# Reading an antibody interface on a sulfur carrier protein

A phenylalanine juts from a helix of the target, with glutamates on one side of it and arginines on the other. This ring marks the site engaged by an antibody Fv designed against the molybdopterin synthase sulfur carrier subunit of a Thermoproteota archaeon. All structures here are modelled, so read every effect on binding as a prediction rather than a measurement.

The target sequence: MMKVKVKFFSVLRDAAGVKEALVELRDGAKVSELLEELYFRWPKLRDERDVIVLVNGKPSSSLELKEGDEVALIPPVSGG

The starting design: VH: QVQLVQSGAEVKKPGASVKVSCKASGYTFTDYDISWVRQAPGQGLEWMGVIFTPDDTRYAQKLQGRVTMTTDTSTSTAYMELRSLRSDDTAVYYCARLKSGDSNVWGQGTTVTVSS VL: DIQMTQSPSSLSASVGDRVTITCRASEDIEDFVSWYQQKPGKAPKLLIYAADSLQTGVPSRFSGSGSGTDFTLTISSLQPEDFATYYCQQRTNGVTFGQGTKLEIK

The predicted pose of the binder on its target:
Amino acid sequence: MMKVKVKFFSVLRDAAGVKEALVELRDGAKVSELLEELYFRWPKLRDERDVIVLVNGKPSSSLELKEGDEVALIPPVSGG
Amino acid sequence: QVQLVQSGAEVKKPGASVKVSCKASGYTFTDYDISWVRQAPGQGLEWMGVIFTPDDTRYAQKLQGRVTMTTDTSTSTAYMELRSLRSDDTAVYYCARLKSGDSNVWGQGTTVTVSS
Amino acid sequence: DIQMTQSPSSLSASVGDRVTITCRASEDIEDFVSWYQQKPGKAPKLLIYAADSLQTGVPSRFSGSGSGTDFTLTISSLQPEDFATYYCQQRTNGVTFGQGTKLEIK
């Protein structure tokens, strides 16, 4: 098991009710597994479509996470 | 080794309450949520709710008002209490870590029989 | 609530057969699906998570596929120990299990 730090931005902070969280995952877990845990914990996060996920400041698609990674969840830019 | 060990079988009358315990070992108890899942004889699995330690709970709507889930972190034990029992509450009750991946762990089950 | 509908409800098959069980979600749940095997008197055992990821220690004859709303569990060549009941599960908003598929020997 490993821990990652998740930071929520903008409306996602309201949806989670916290600014950040530590999340326990299996070793080698992918971003999709993290999202499932977050949605289970805070279902309102799924009210935002197309959430942007950055791992250590870089866009992520299917990278494996590692102990101590910092994951940012950012709502998509609305209209401009 | 990660284990969830549950209390023994119970026989109850309609209108009574039951409290099932689930003792965890082999991991840091406060790092994981615990779900409760039941299965009536010959039926499928029904999720009852989850507790995020120490006391943040979410219950299945069908059971709202009749179920209470608690933890005792000093003994690494989760509890599920179901009140106002009916005959259709007869089931095997499981505690489980439903985490994605290889951290998925289930207790052995506790049979609760509700009969007059 | 997200409904999970399994098909078929029961299935008879022979050792060596290829078996396919499907699960349909009432809304898009991406790849957030797990599959469980349960034998009588035992707790469920996780087989597949994230739609297509094989749990450690599960034989490679088990595979999962799908995304969105339609998901499939496949057993490529049935073994005697595979006769059990199978459940799909979502965990994106509460937890919902499919009603189960009982796999019996023919």
């Amino acid at each position: 098991m490993m821990k990652v730090k998740v930071k929520f931005f903008s409306v996602l902070r309201d949806a989670a009710g916290v600014k950040e969280a530590l999340v326990e995952l299996r070793d080698g877990a992918k971003v999709s597994e993290l999202l499932e845990e977050l949605y289970f914990r805070w279902p309102k996060l799924r009210d935002e479509r197309d959430v942007i996920v950055l791992v250590n400041g870089k866009p992520s698609s299917s990278l494996e996470l590692k102990e101590g990674d910092e994951v940012a969840l950012i709502p998509p830019v609305s209209g401009g | 080794q990660v284990q969830l060990v549950q209390s023994g079988a119970e026989v109850k009358k309609p209108g009574a309450s039951v409290k099932v315990s689930c003792k965890a070992s082999g991991y840091t108890f406060t790092d994981y949520d615990i779900s409760w899942v039941r299965q009536a004889p010959g039926q499928g699995l029904e999720w009852m709710g989850v507790i995020f330690t120490p006391d943040d709970t979410r219950y299945a709507q069908k059971l709202q008002g009749r179920v209470t889930m608690t933890t005792d972190t000093s003994t690494s034990t989760a509890y599920m209490e179901l009140r106002s029992l009916r005959s259709d509450d007869t089931a095997v009750y499981y505690c489980a870590r439903l985490k994605s991946g290889d951290s998925n762990v289930w207790g052995q089950g506790t049979t609760v029989t509700v009969s007059s | 609530d997200i409904q999970m509908t399994q098909s078929p409800s029961s299935l008879s098959a022979s050792v060596g057969d290829r078996v396919t069980i499907t699960c349909r979600a009432s809304e898009d749940i991406e790849d957030f699906v797990s599959w469980y095997q349960q034998k009588p008197g035992k707790a469920p055992k996780l087989l597949i998570y994230a739609a297509d990821s094989l749990q450690t220690g599960v034989p490679s004859r088990f595979s999962g596929s799908g995304s969105g709303t339609d998901f499939t569990l496949t057993i490529s060549s049935l073994q005697p120990e595979d006769f059990a009941t199978y459940y799909c599960q979502q965990r994106t908003n509460g937890v919902t299990f499919g009603q189960g598929t009982k796999l019996e020997i023919k």

Binder residues are marked HC for the heavy chain or LC for the light chain, and are numbered sequentially along each chain rather than by an antibody scheme. Unmarked residues belong to the target.

At the start, HC Trp47, HC Val50, HC Phe52, LC Arg91 and LC Val95 surround that phenylalanine, Phe40. Nearby, LC Phe32 lies against the helix, and LC Tyr49 meets Arg26 and Glu33. Each round makes one edit to the running best, which is initially the starting design.

## CDR-L1 and CDR-H3 at the edges of the site

LC Glu30, in CDR-L1, forms a salt bridge with the target's Arg46. Where does the LC E30Y variant land relative to the running best? It is predicted to be on par, and the starting design stays. The tyrosine gives up the salt bridge and rests against Tyr39, so aromatic packing seems to roughly repay the lost charge pair.

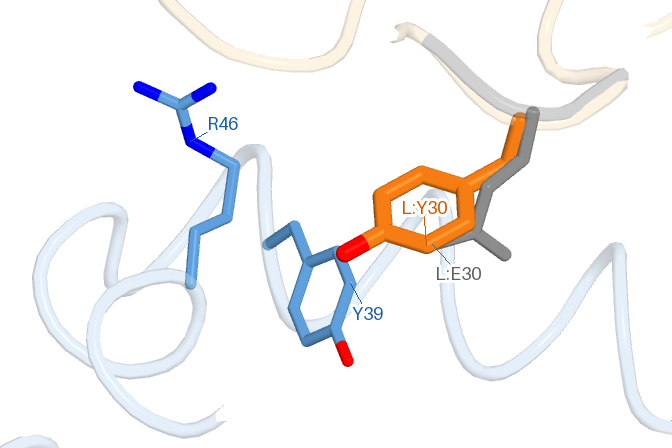
LC E30Y is shown near target Tyr39 and Arg46, with the old side chain gray, the new one orange and the target's residues blue. Only one of the repeated predictions is pictured each time, with dashes for its possible hydrogen bonds; the text goes by what most predictions agree on, which may be fewer bonds.

HC Ser103, in CDR-H3, sits against the target's Met1. Could HC S103V cost the binder some of its grip? Yes, the predicted grip loosens sharply. No reliable pose emerges, so there are no new contacts to inspect. Valine might look like a natural partner for methionine, but its branched side chain may not fit where serine does.

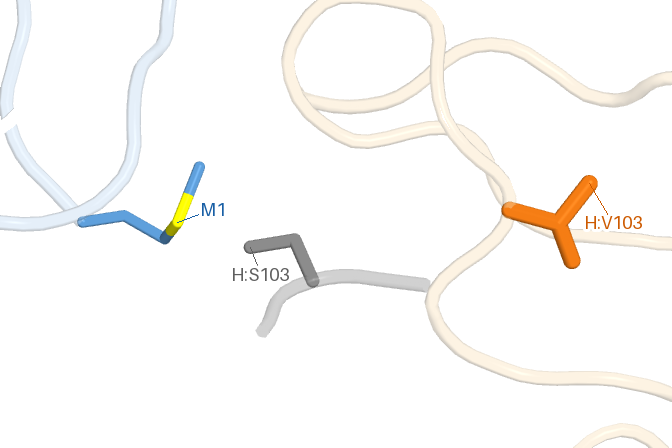
HC S103V is overlaid on the earlier design's pose beside target Met1.

LC E30D shortens the acid that pairs with Arg46 by one methylene group. Is it true that so small an edit leaves binding unaffected? No, predicted binding rises, and this variant becomes the running best. LC Asp30 pairs with both Arg46 and Arg49, while HC Ser100 gains a hydrogen bond to Glu33. The shorter side chain probably holds its charge in a better place among the arginines.

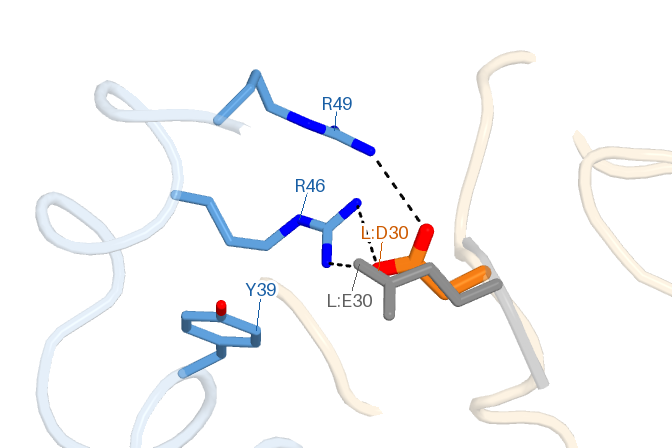
LC E30D appears with target Tyr39, Arg46 and Arg49.

## Charged side chains along the target's helices

HC Arg58, in CDR-H2, now hydrogen bonds to the backbone of Phe40 and Arg41 and leans on Pro43. Would HC R58K disrupt binding? No, modelled binding looks undisturbed, though with no gain the edit is not kept. Lysine retains only the bond to the Phe40 backbone, which suggests that a slender, positive hydrogen bond donor is enough here.

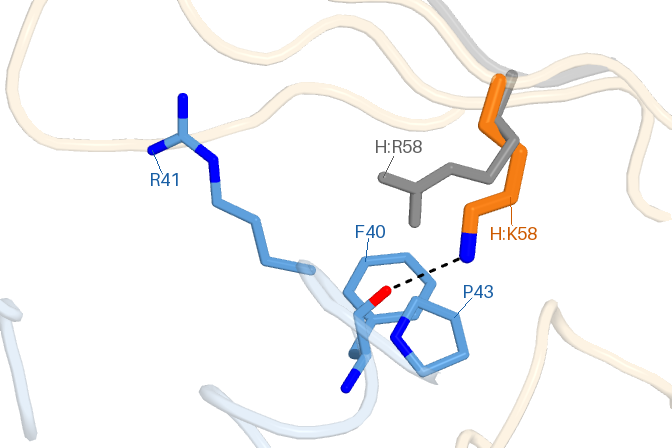
HC R58K is drawn with target Phe40, Arg41 and Pro43.

HC R58W puts a broad aromatic ring in place of the same backbone-binding arginine. How does it alter the way the binder recognises the target? Predicted recognition becomes much worse, and the complex cannot be placed with confidence. Since lysine is tolerated, the likely trouble is tryptophan's rigid bulk or its lack of charge.

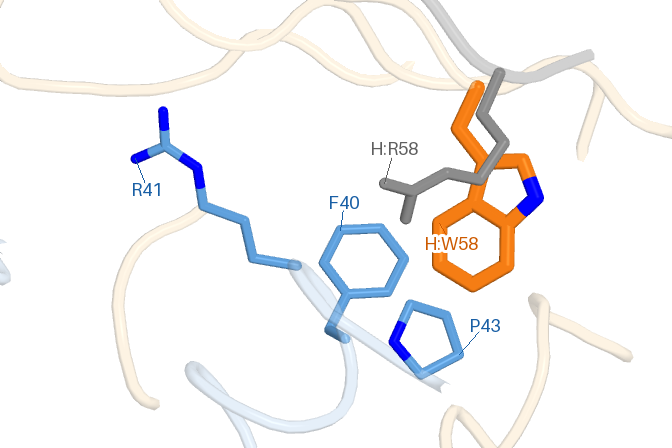
HC R58W is set on the earlier design's pose with target Phe40, Arg41 and Pro43.

LC D30T replaces the aspartate that bridges to Arg46 and Arg49 with a neutral residue of similar size. Would that make the binder worse or better? Far worse, by prediction. Threonine finds no lasting contact with the target. The contacts of LC Asp28 with Arg49, HC Ser100 with Glu33 and HC Trp47 with Phe40 also disappear. This position apparently needs to hold on to something, whether by charge or, as tyrosine does, by packing.

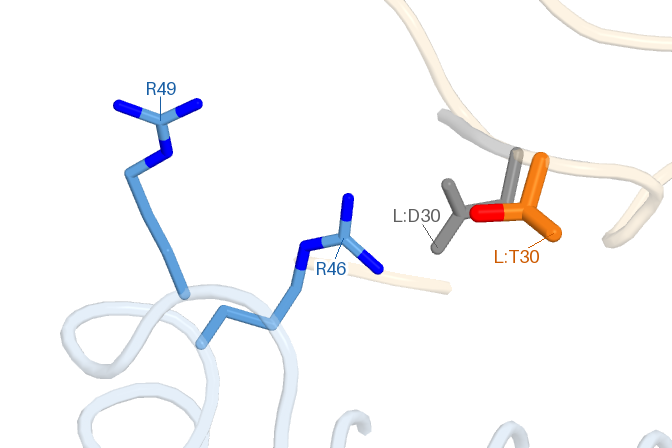
LC D30T is shown with target Arg46 and Arg49.

LC Arg91, in CDR-L3, forms salt bridges with Glu36 and Glu37 while lying against Phe40. Where does LC R91I land relative to the running best? Its predicted binding falls below it. Isoleucine touches Glu36 and Phe40 but cannot pair with the acids, and HC Trp47 loses contact with Phe40. Nonpolar packing seems to replace only part of what arginine supplies.

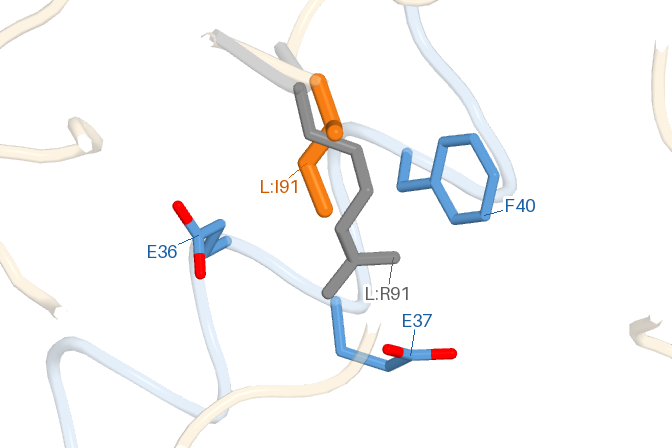
LC R91I appears beside target Glu36, Glu37 and Phe40.

## The CDR3 loops

HC Lys99, in CDR-H3, lies along Glu37 and forms a salt bridge with it. Could HC K99G, which removes the side chain, cost the binder some grip? No, the computed grip tightens, and the edit joins LC E30D in the running best.

Glycine only grazes Glu37, but HC Tyr32 leaves Met1 to press against that glutamate and hydrogen bond to it. HC Asp31 also settles against Lys3, while LC Asp30 loses its bridge to Arg49. Removing the lysine plausibly makes room for the tyrosine, so a salt bridge is worth weighing against whatever could take its place.

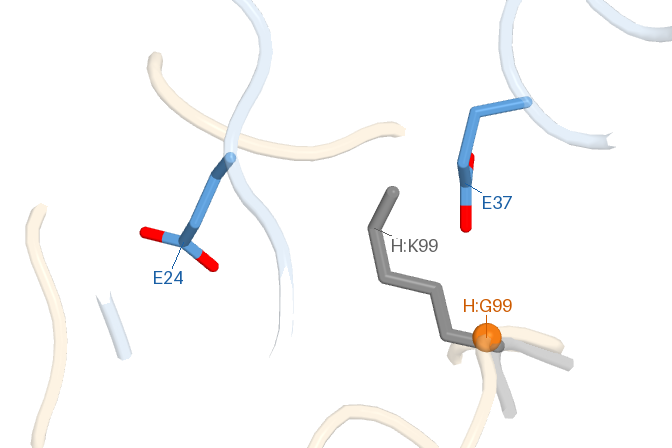
HC K99G is drawn with target Glu24 and Glu37.

LC Val95, in CDR-L3, is one of the residues cupping Phe40. Is it true that the conservative edit LC V95L leaves binding unaffected? No, predicted binding drops steeply, and no dependable pose is found. Both side chains are hydrophobic, so shape is the likely issue: leucine reaches farther and may crowd the ring.

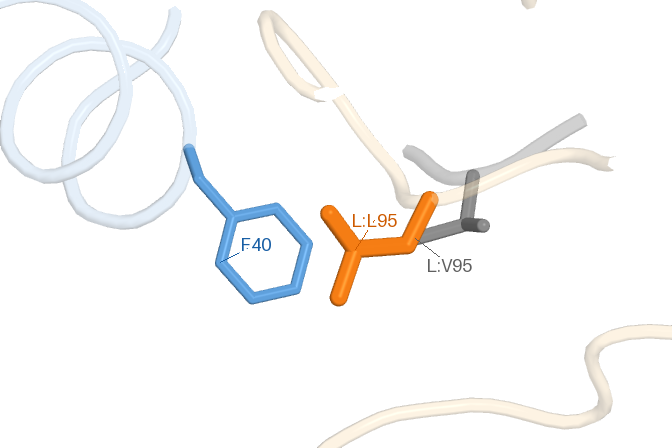
LC V95L is overlaid on the earlier design's pose next to target Phe40.

HC Ser103 still rests against Met1. Would an aromatic ring here, from HC S103F, disrupt binding? Yes, severely in the prediction, which again yields no trustworthy arrangement of the complex. Taken with the valine result, this suggests that the spot has little tolerance for added hydrophobic bulk.

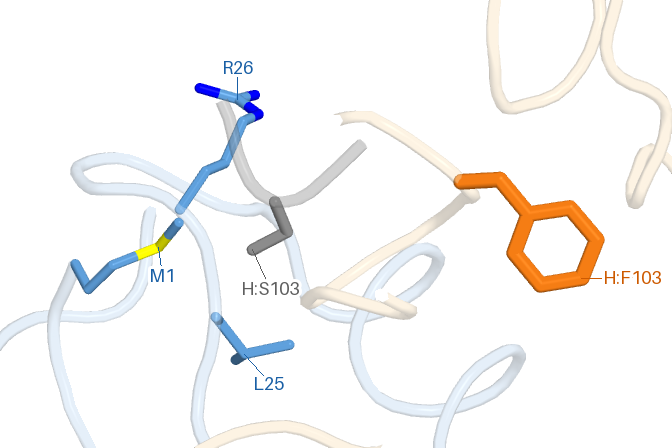
HC S103F is placed on the earlier design's pose with target Met1, Leu25 and Arg26.

HC S103K exchanges that serine beside Met1 for a long, charged side chain. How does recognition change? It is predicted to worsen. Lysine keeps the Met1 contact, hydrogen bonds to the backbone of Glu24 and pairs with Glu37. However, HC Arg97 loses its salt bridge to Glu24, and packing is lost between HC Asp31 and Lys3 and between HC Ser100 and Glu33. A flexible side chain can apparently find room, but at its neighbours' expense.

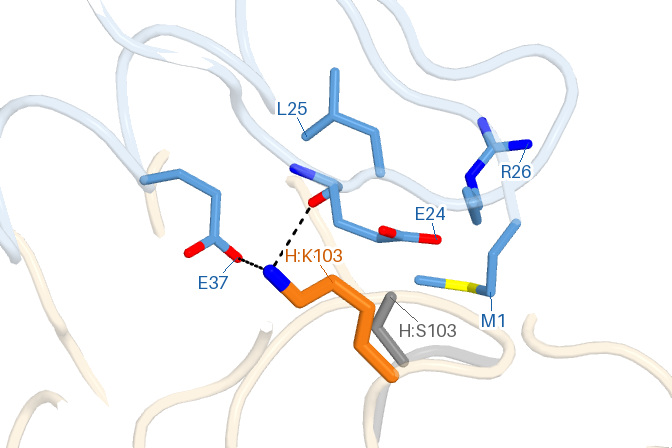
HC S103K is shown among target Met1, Glu24, Leu25, Arg26 and Glu37.

LC R91L puts leucine in place of the arginine that spans Glu36, Glu37 and Phe40. Hypothetically, is this binder worse or better? It is predicted to be much worse, with no settled pose. Leucine and isoleucine both fall short, which supports the inference that the acidic patch favors a positive partner here. The contacts do not explain why leucine costs so much.

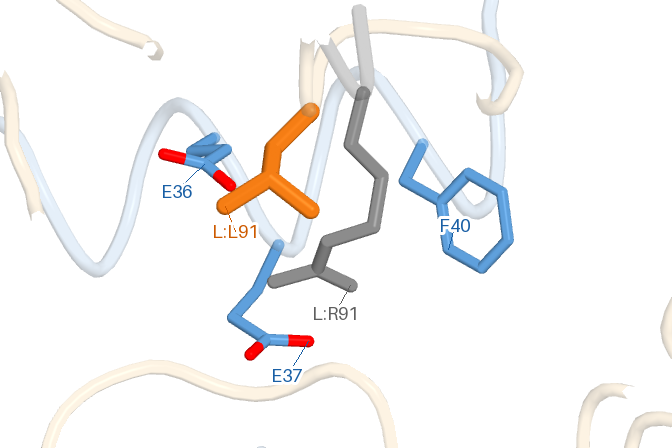
LC R91L is laid over the earlier design's pose with target Glu36, Glu37 and Phe40.

## The pocket around Phe40 and the surrounding rim

HC Val50, in CDR-H2, touches Phe40, and HC V50N makes it polar. Where does this variant land relative to the running best? Above it in predicted binding, so it is carried forward with LC E30D and HC K99G.

Asparagine still touches Phe40, but the pocket rearranges. HC Trp47 and HC Phe52 leave the ring, while HC Asp33 comes against it and no longer sits close to the like-charged Glu37. LC Thr92 also gains contact with Arg46. The benefit may come from this repacking and the eased repulsion, since the asparagine itself shows no new bond to the target.

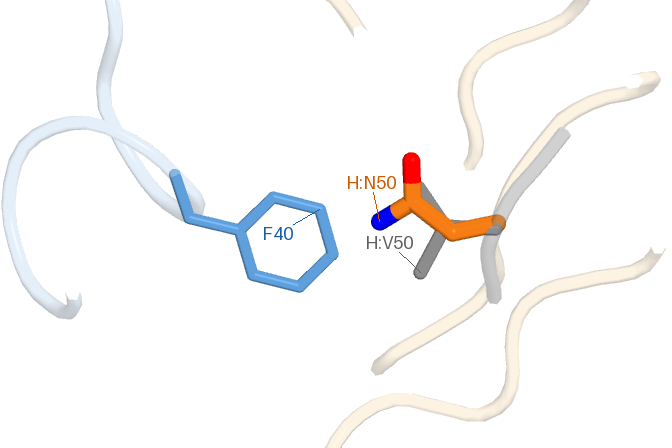
HC V50N appears with target Phe40.

HC Asp102, in CDR-H3, only brushes Met1 and Arg26. Could HC D102M cost the binder any grip? Yes, the modelled grip loosens greatly. Methionine makes equally faint contact, and although HC Asp56 gains a salt bridge to Arg41, packing is lost between HC Asp33 and Phe40, HC Ser100 and Glu33, and HC Ser103 and Met1. The aspartate may help shape the loop that presents its neighbours to the target.

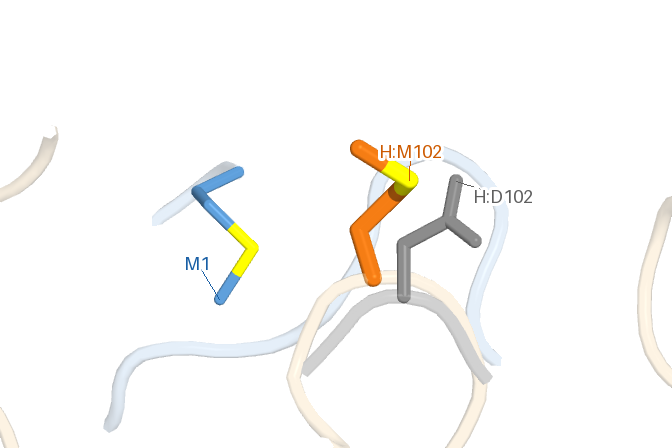
HC D102M is drawn near target Met1.

HC Asp31, in CDR-H1, lies against Lys3 in a salt bridge but is also close to the like-charged Glu24. Is it true that neutralising it with HC D31N leaves binding unaffected? No, binding is expected to drop. Asparagine hydrogen bonds to Glu24, and HC Tyr32 gains contact there too, but the Lys3 pairing goes, as does the bridge from HC Arg97 to Glu24. Those attractions seem to outweigh the repulsion removed.

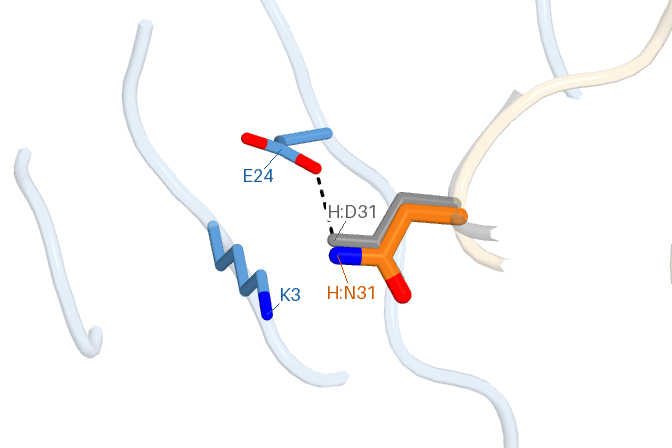
HC D31N is shown with target Lys3 and Glu24.

Next door, HC Tyr32 rests on Glu37 and hydrogen bonds to it. Would HC Y32E disrupt binding? Yes, the predicted loss is large. The new glutamate lies against Glu24, HC Asp33 is again close to Glu37, and HC Ser100 no longer packs against Glu33. The likely cause is acid facing acid, compounded by the loss of the tyrosine's contacts.

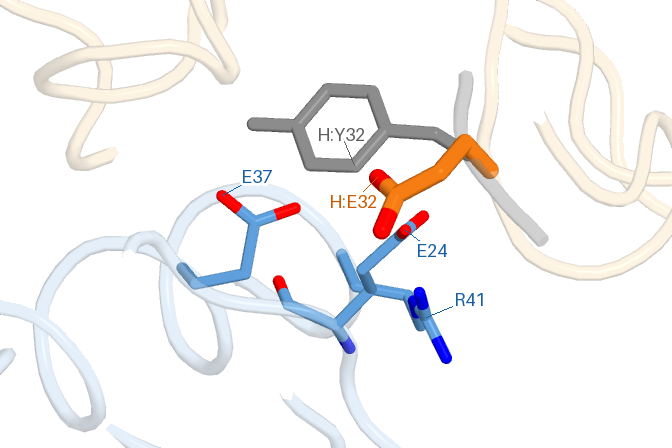
HC Y32E appears with target Glu24, Glu37 and Arg41.

LC Thr92, in CDR-L3, leans on Arg46, and LC T92S removes its methyl group. How does that alter recognition of the target? Computed recognition worsens. Serine hydrogen bonds to Arg46 and HC Asp56 pairs with Arg41, but the backbone of LC Asp28 loses its bond to Arg46, and HC Asp33 leaves Phe40. Threonine's methyl may help hold Arg46 where CDR-L1 can engage it.

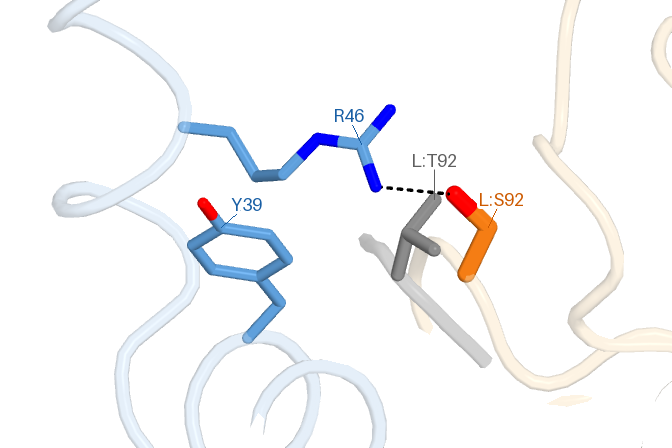
LC T92S is drawn beside target Tyr39 and Arg46.

## The interface as a whole

The best design overall carries LC E30D, HC K99G and HC V50N. It is predicted to bind far better than the starting design, and its interface is modelled with confidence.

Its sequence: VH: QVQLVQSGAEVKKPGASVKVSCKASGYTFTDYDISWVRQAPGQGLEWMGNIFTPDDTRYAQKLQGRVTMTTDTSTSTAYMELRSLRSDDTAVYYCARLGSGDSNVWGQGTTVTVSS VL: DIQMTQSPSSLSASVGDRVTITCRASEDIDDFVSWYQQKPGKAPKLLIYAADSLQTGVPSRFSGSGSGTDFTLTISSLQPEDFATYYCQQRTNGVTFGQGTKLEIK

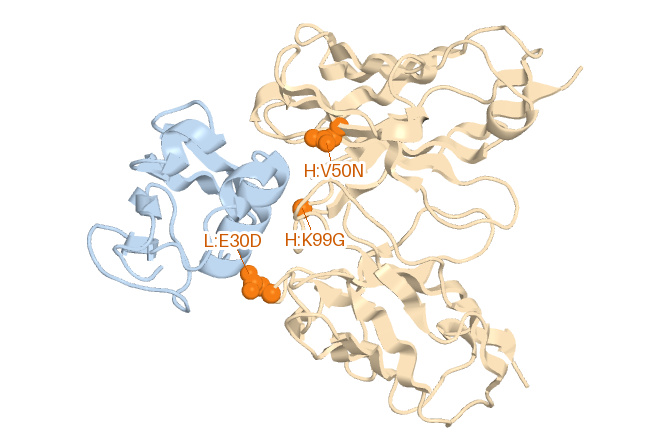
The whole final complex is shown with the target pale blue, the binder pale orange and the side chains that differ from the start as orange spheres.

So what does this target want? Around Phe40, the predictions favor a closely fitted pocket that need not be wholly hydrophobic, made of HC Asp33, HC Asn50, LC Val95 and LC Arg91. That arginine also answers the charges of Glu36 and Glu37. The backbone beside the ring suits either arginine or lysine at HC position 58.

At Arg46, they favor a short acid at LC position 30, supported by LC Thr92 and the backbone of LC Asp28. Toward Glu37, they favor HC Tyr32, with glycine at HC position 99 apparently leaving it room. HC Asp31 pairs with Lys3, a small serine at HC position 103 suits Met1, and HC Asp102 is worth keeping despite its slight contact. LC Phe32, LC Tyr49, HC Phe52, HC Arg97 and HC Ser100 also line the interface, though no edit tests them.

The predictions argue against extra bulk at HC position 103 or LC position 95, tryptophan at HC position 58, aliphatic replacements for LC Arg91 and an acid at HC position 32. They also disfavor threonine at LC position 30, neutralising HC Asp31 and trimming LC Thr92. Across this site, they favor side chains that let their neighbours fit well over ones that gain a bond while displacing others.